# A minibinder for a putative sterol carrier protein

The target was a putative sterol carrier protein from Desulfitobacterium.

Target sequence: MNSPKALMDDFIKKTEEKAELTSSINGVYQYDFSASDHGVWSVTFENGKAVYKEGEVQDPVVTIKAKFDTFVDFYQGKLNAMSAVMTGKIKIKGNMSAAMKMQQFL

Starting binder: PVDFDAIEDDEERIAAVRVLADAAERYLRGEPTDADRDTMRRGKPYFFKAAGLEEDPADVSDEEFARFIVSLAESQ

Co-folded model of the target and the binder:
Amino acid sequence: MNSPKALMDDFIKKTEEKAELTSSINGVYQYDFSASDHGVWSVTFENGKAVYKEGEVQDPVVTIKAKFDTFVDFYQGKLNAMSAVMTGKIKIKGNMSAAMKMQQFL
Amino acid sequence: PVDFDAIEDDEERIAAVRVLADAAERYLRGEPTDADRDTMRRGKPYFFKAAGLEEDPADVSDEEFARFIVSLAESQ
């Protein structure tokens, strides 16, 4: 995955593959890749569907902050969540339960 | 017992948090030792600080914390 758009396209496919899980989630999930100049992105879960956009959002349920390449490593299973969080490579701001649900797609 | 004040690097931090996750798992099963309870009491505020979590540890129950850290440790 060479861009945030490519990552987000792949994630939307995962949400379509796991329709039951997707239907259990509501809210806006922010992904802040600005530390590596890859922008700020968000995924909105509503009515059993997920859509993404670029741009900061107001009042996301959780923000995940990381360098883009680091998040891709995590997303691809090359960096586990414990290691990512405990080394400061991925930072979580907001609802812990919401963040935990996102791991179920991976 | 884990000395959260003596942690010097990422490998020690990960190891300490895995011990914390093991204690949390036993807590959830209703089988914590006294050492597990002590580890959780000291480890919860440490984890929030180390993970950069903005919530006050006192606002998250020990059960909610334990479920989160066990899930984090199990995620690959």

All structures and binding effects described here were predicted by computation, not measured in a laboratory.

## The first two helices and the target's Met86 region

When it came to leucine in place of the binder's Phe47, predicted binding got worse. Both side chains reached from the second helix to the target's Met86. Since that contact survived, the difference may lie in shape, with a flat ring fitting better than a smaller, branched chain.

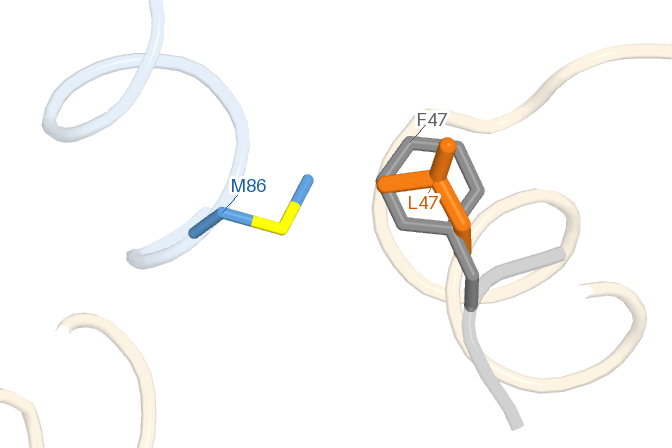
Leucine (orange) in place of the binder's Phe47 (gray), beside the target's Met86 (blue). Here and below, any dashes link polar atoms that lie close in one sampled model; the text follows the consensus of the predictions, so the two can differ.

After tyrosine was put in place of Asp10 and phenylalanine in place of Ile69, the binder likely bound far more loosely. Asp10, in the first helix, had rested against the target's Thr87, while Ile69, in the third, had grazed the target's Met82. The mutant could not be placed reliably on the target, so its contacts offered no explanation.

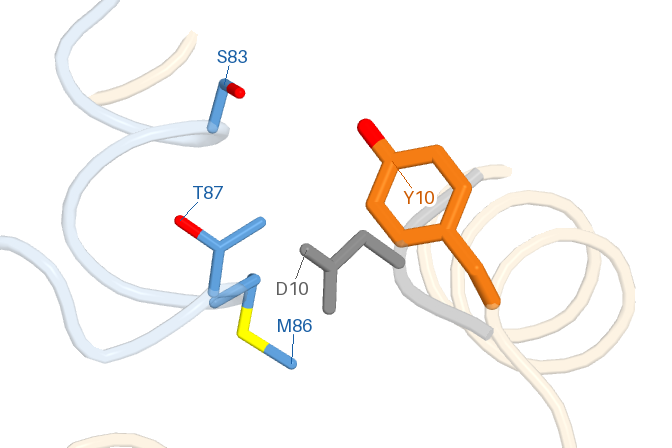
Tyrosine in place of the binder's Asp10, with the target's Ser83, Met86 and Thr87.

## The loop and the target's Ile92 to Met96 stretch

Predicted binding by the mutant with histidine in place of Glu54 resembled that of the current lead, still the starting design. Either loop residue lay against the target's Lys93, suggesting that a negative charge mattered little here. The binder's Ile14 also reached the target's Met86, but the edit was not kept.

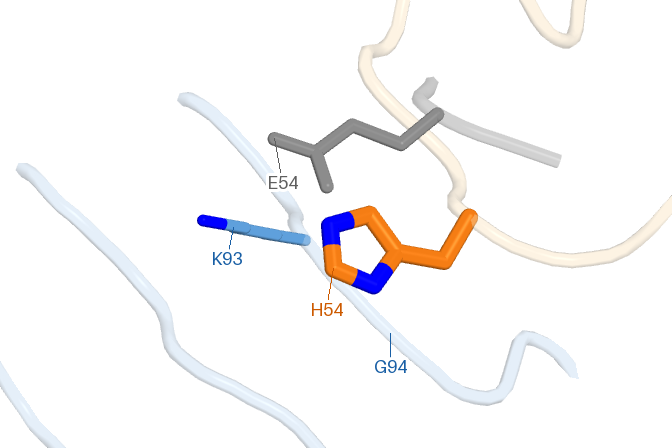
Histidine in place of the binder's Glu54, with the target's Lys93 and Gly94.

With phenylalanine in place of Leu53 and aspartate in place of Glu54, predicted binding got better, and this mutant became the current lead. Leucine had touched the target's Ile92 and Met96; the ring also reached Gly94, Asn95 and Ala99. The shorter aspartate left the target's Lys93 and only brushed Gly94. Elsewhere, the binder's Glu55 gained a hydrogen bond to target Asn95, its Phe47 met target Met96, and its Glu64 settled against target Ser97. The ring's broader coverage plausibly helped, although neither edit was tested alone.

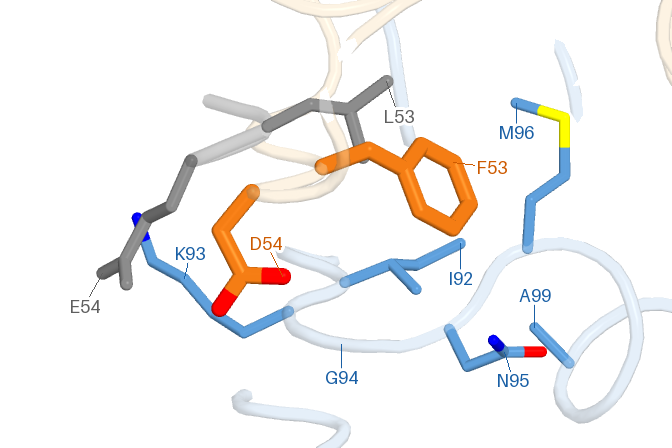
Phenylalanine and aspartate in place of the binder's Leu53 and Glu54, with the target's Ile92 through Met96 and Ala99.

After tryptophan was put in place of Phe47, the binder likely bound far more loosely. Phenylalanine had touched the target's Met86 and Met96, whereas tryptophan touched Val85 and Met86. The binder's Glu64 also lost its packing against target Ser97. Taken with the leucine result, this suggested a site sensitive to size and shape, where an aromatic ring alone was not enough.

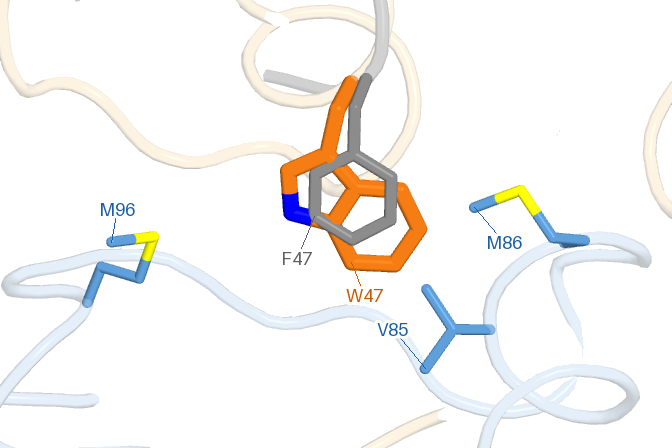
Tryptophan in place of the binder's Phe47, with the target's Val85, Met86 and Met96.

Predicted binding by the mutant with isoleucine in place of Phe47 and leucine in place of Glu55 trailed far behind that of the current lead. Isoleucine kept the target's Met86 but lost Met96. Glutamate had hydrogen-bonded to the target's Asn95 and Met96 backbone, which leucine's nonpolar side chain could not do. The binder's Phe53 also lost target Asn95 and Ala99. New contacts with the target's Lys91 and Val85 apparently did not compensate, and either edit could have been responsible.

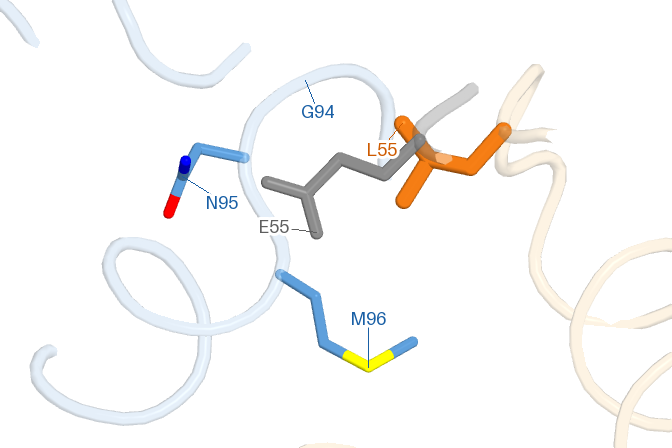
Leucine in place of the binder's Glu55, with the target's Gly94, Asn95 and Met96.

## The third and first helices

When it came to methionine in place of Leu72 and isoleucine in place of Gln76, predicted binding got worse. Methionine, in the third helix, met the target's Ala81 and Met82 just as leucine had. At the binder's tail, glutamine had only skimmed the target, while isoleucine hydrogen-bonded through its backbone to target Asn80. These contacts did not explain the decline.

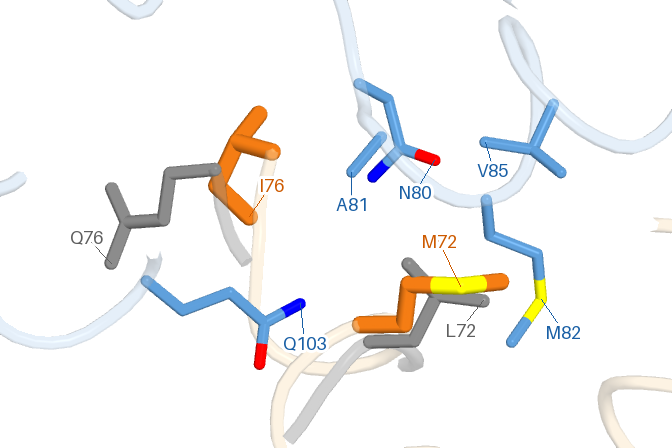
Methionine and isoleucine in place of the binder's Leu72 and Gln76, with the target's Asn80, Ala81, Met82, Val85 and Gln103.

After histidine was put in place of Arg67, the binder likely bound as before. Both third-helix residues made only glancing contact with the target's Met100, which may explain the tolerance. The binder's Glu55 lost its hydrogen bond to the target's Met96 backbone at no evident cost, and the current lead stayed.

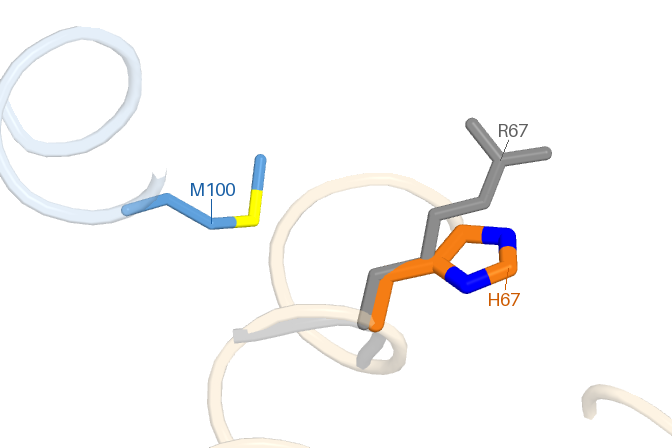
Histidine in place of the binder's Arg67, beside the target's Met100.

Predicted binding by the mutant with glycine in place of Val17 surpassed that of the current lead, and the edit was carried forward. Valine had pressed from the first helix against the target's Met82 and Met86, which glycine scarcely reached. The binder's Arg13 and Ile14 now met target Thr87, and its Tyr46 met target Met86, although other contacts went, including Arg13's hydrogen bond to the target. Glycine usually destabilizes a helix, but removing the side chain may have let neighboring residues settle more favorably.

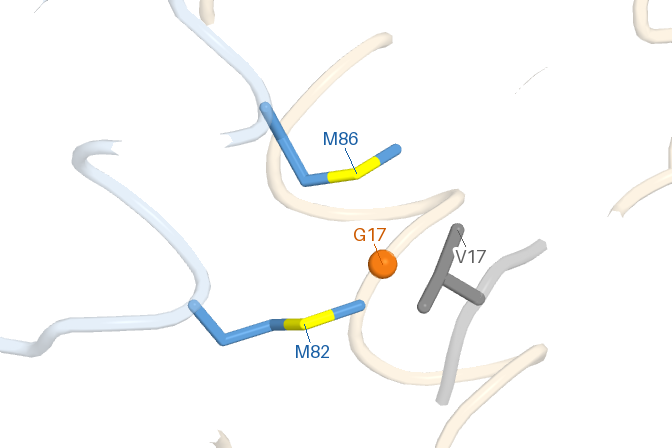
Glycine in place of the binder's Val17, with the target's Met82 and Met86.

With valine in place of Ile69, predicted binding stayed about where it was, and the edit was not kept. Isoleucine by now lay against the target's Met82, while valine, one carbon smaller, hardly reached it. That bit of packing seemed to contribute little.

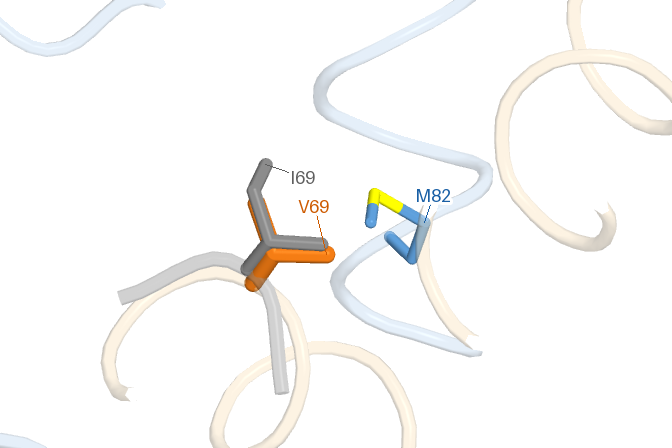
Valine in place of the binder's Ile69, beside the target's Met82.

## The target's strand and the neighboring contacts

After tryptophan was put in place of Ala51 and isoleucine in place of Phe53, the binder likely bound far more loosely. Ala51, in the second helix, had shared a backbone hydrogen bond with Ile92 in the target's strand; tryptophan lost it and leaned on target Val85. Where Phe53 had covered the target's Ile92, Lys93, Gly94 and Met96, isoleucine retained only Met96. The binder's Ala50 also lost its hydrogen bond to target Lys91, so a loosened hold on the strand was a plausible cause.

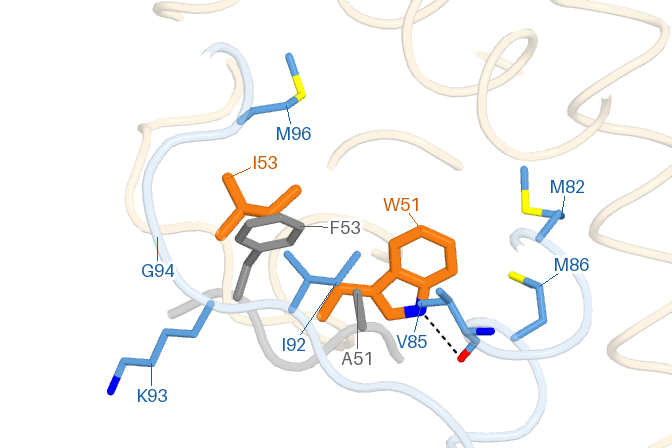
Tryptophan and isoleucine in place of the binder's Ala51 and Phe53, with target residues including Val85, Ile92 and Met96.

Predicted binding by the mutant with leucine in place of Phe47 and histidine in place of Phe53 fell far short of the current lead's. Leucine kept the target's Met86 but lost Val85. Histidine hydrogen-bonded to the target's Ile92 backbone, yet packed only against Met96. A smaller, polar ring may have suited this largely nonpolar patch poorly, but the leucine edit had already been unfavorable alone, so histidine could not take all the blame.

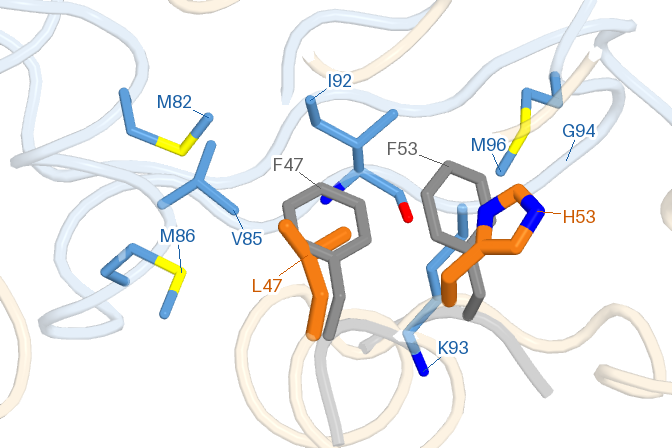
Leucine and histidine in place of the binder's Phe47 and Phe53, with target residues including Val85, Met86, Ile92 and Met96.

When it came to valine in place of Ile14 and glutamine in place of Glu55, predicted binding hardly moved, and neither edit was kept. In the first helix, valine held the target's Ser83 but lost Thr87. In the loop, glutamate by now only brushed the target's Gly94 and Met96, whereas glutamine hydrogen-bonded to the Met96 backbone. The effects may have been small or may have cancelled.

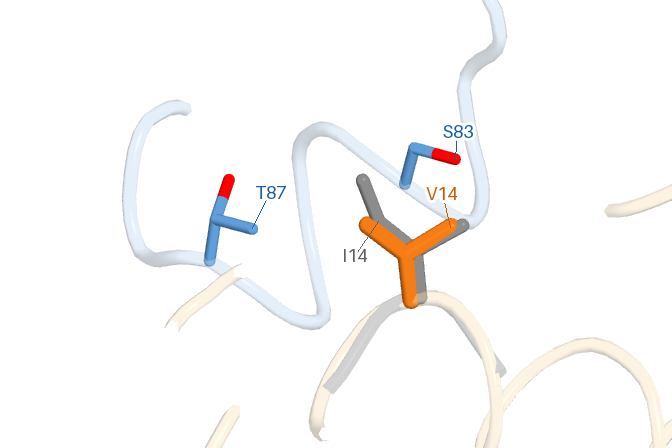
Valine in place of the binder's Ile14, with the target's Ser83 and Thr87.

After leucine was put in place of Ala51 and valine in place of Phe53, the binder likely bound far more loosely. Leucine preserved the backbone hydrogen bond to the target's Ile92 and added packing against Val85 and Ile92. Valine gave up the ring's broad coverage and merely grazed target Ile92. Because the backbone bond survived this time, suspicion fell on the missing ring, though that edit was not isolated.

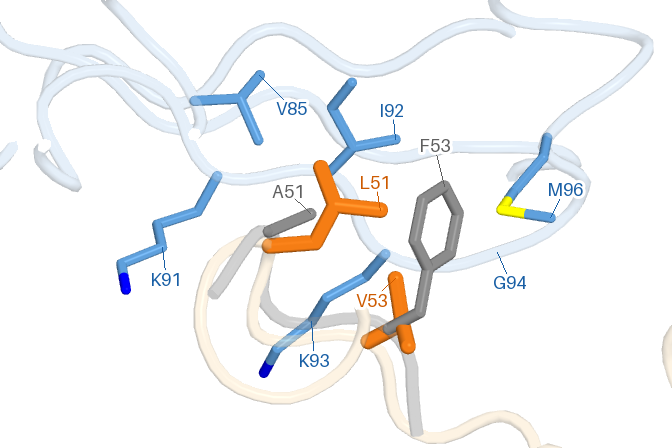
Leucine and valine in place of the binder's Ala51 and Phe53, with target residues including Val85, Ile92, Gly94 and Met96.

## The helices facing the target's Met82 and Met100

Predicted binding by the mutant with methionine in place of Gly17 and valine in place of Phe68 trailed that of the current lead by a wide margin. Methionine restored packing against the target's Met82 and Met86, but the binder's Arg13 and Ile14 lost target Thr87, reversing gains seen with glycine. In the third helix, valine kept the target's Met96 and Met100 but lost Ala99. Renewed bulk in one helix, a lost ring in the other, or both could have been responsible.

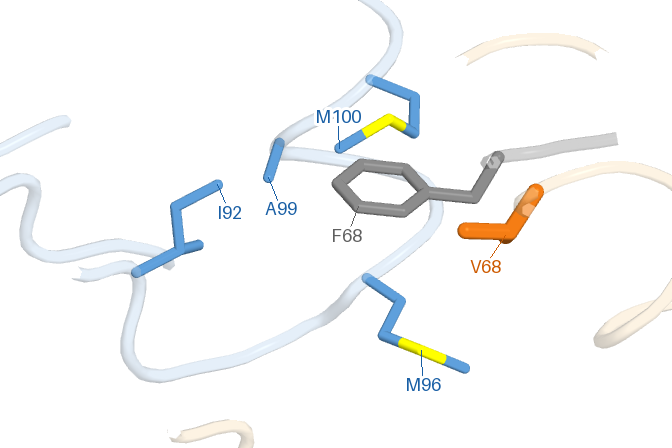
Valine in place of the binder's Phe68, with the target's Ile92, Met96, Ala99 and Met100.

With valine in place of Ala21 and glycine in place of Ser71, predicted binding got better, and both edits were kept. Alanine, in the first helix, had made no lasting contact, while valine reached the target's Met82. In the third helix, serine had rested on target Met100, while glycine only brushed Gln103. The binder's Asp54 and Glu55 gained hydrogen bonds to the target's Gly94 backbone and Asn95, respectively, although its Phe47 left target Met86 and its Phe53 left target Lys93. The paired edits may have reseated the binder, and their contributions could not be separated.

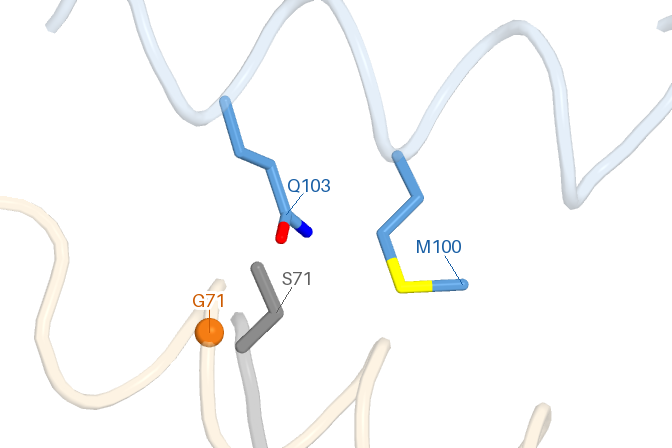
Glycine in place of the binder's Ser71, with the target's Met100 and Gln103.

## The whole interface

This last mutant was the best overall, with a confidently modelled interface and far better predicted binding than the start. It carried glycine in place of Val17, valine in place of Ala21, phenylalanine in place of Leu53, aspartate in place of Glu54 and glycine in place of Ser71.

Final binder: PVDFDAIEDDEERIAAGRVLVDAAERYLRGEPTDADRDTMRRGKPYFFKAAGFDEDPADVSDEEFARFIVGLAESQ

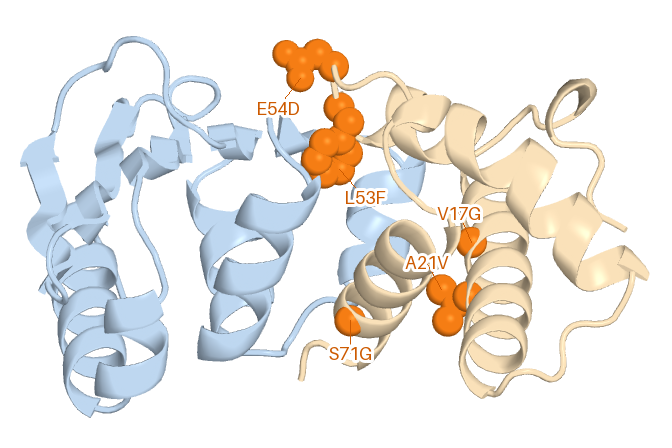
The final complex, with the target pale blue, the binder pale orange and side chains that differ from the start as orange spheres.

The predictions favored well-fitted nonpolar side chains against this methionine-rich target: phenylalanine at binder positions 47, 53 and 68, with the binder's Val21 and Leu72 against target Met82. Among the rings, only Phe47 was tested by single edits. Binder backbone hydrogen bonds from Ala50, Ala51 and Phe53 held the target's strand, while polar side chains at binder positions 54 and 55 engaged the following loop. Glycine was favored at binder position 17, and at 71 when paired with Val21. Binder positions 14, 54, 55, 67 and 69 tolerated some substitution.

The predictions argued against smaller or larger replacements for the binder's Phe47. With less certainty, since the edits came in pairs, they also argued against removing the rings at binder positions 53 and 68, adding bulk at 51, placing leucine at 55, or putting aromatic residues at 10 and 69.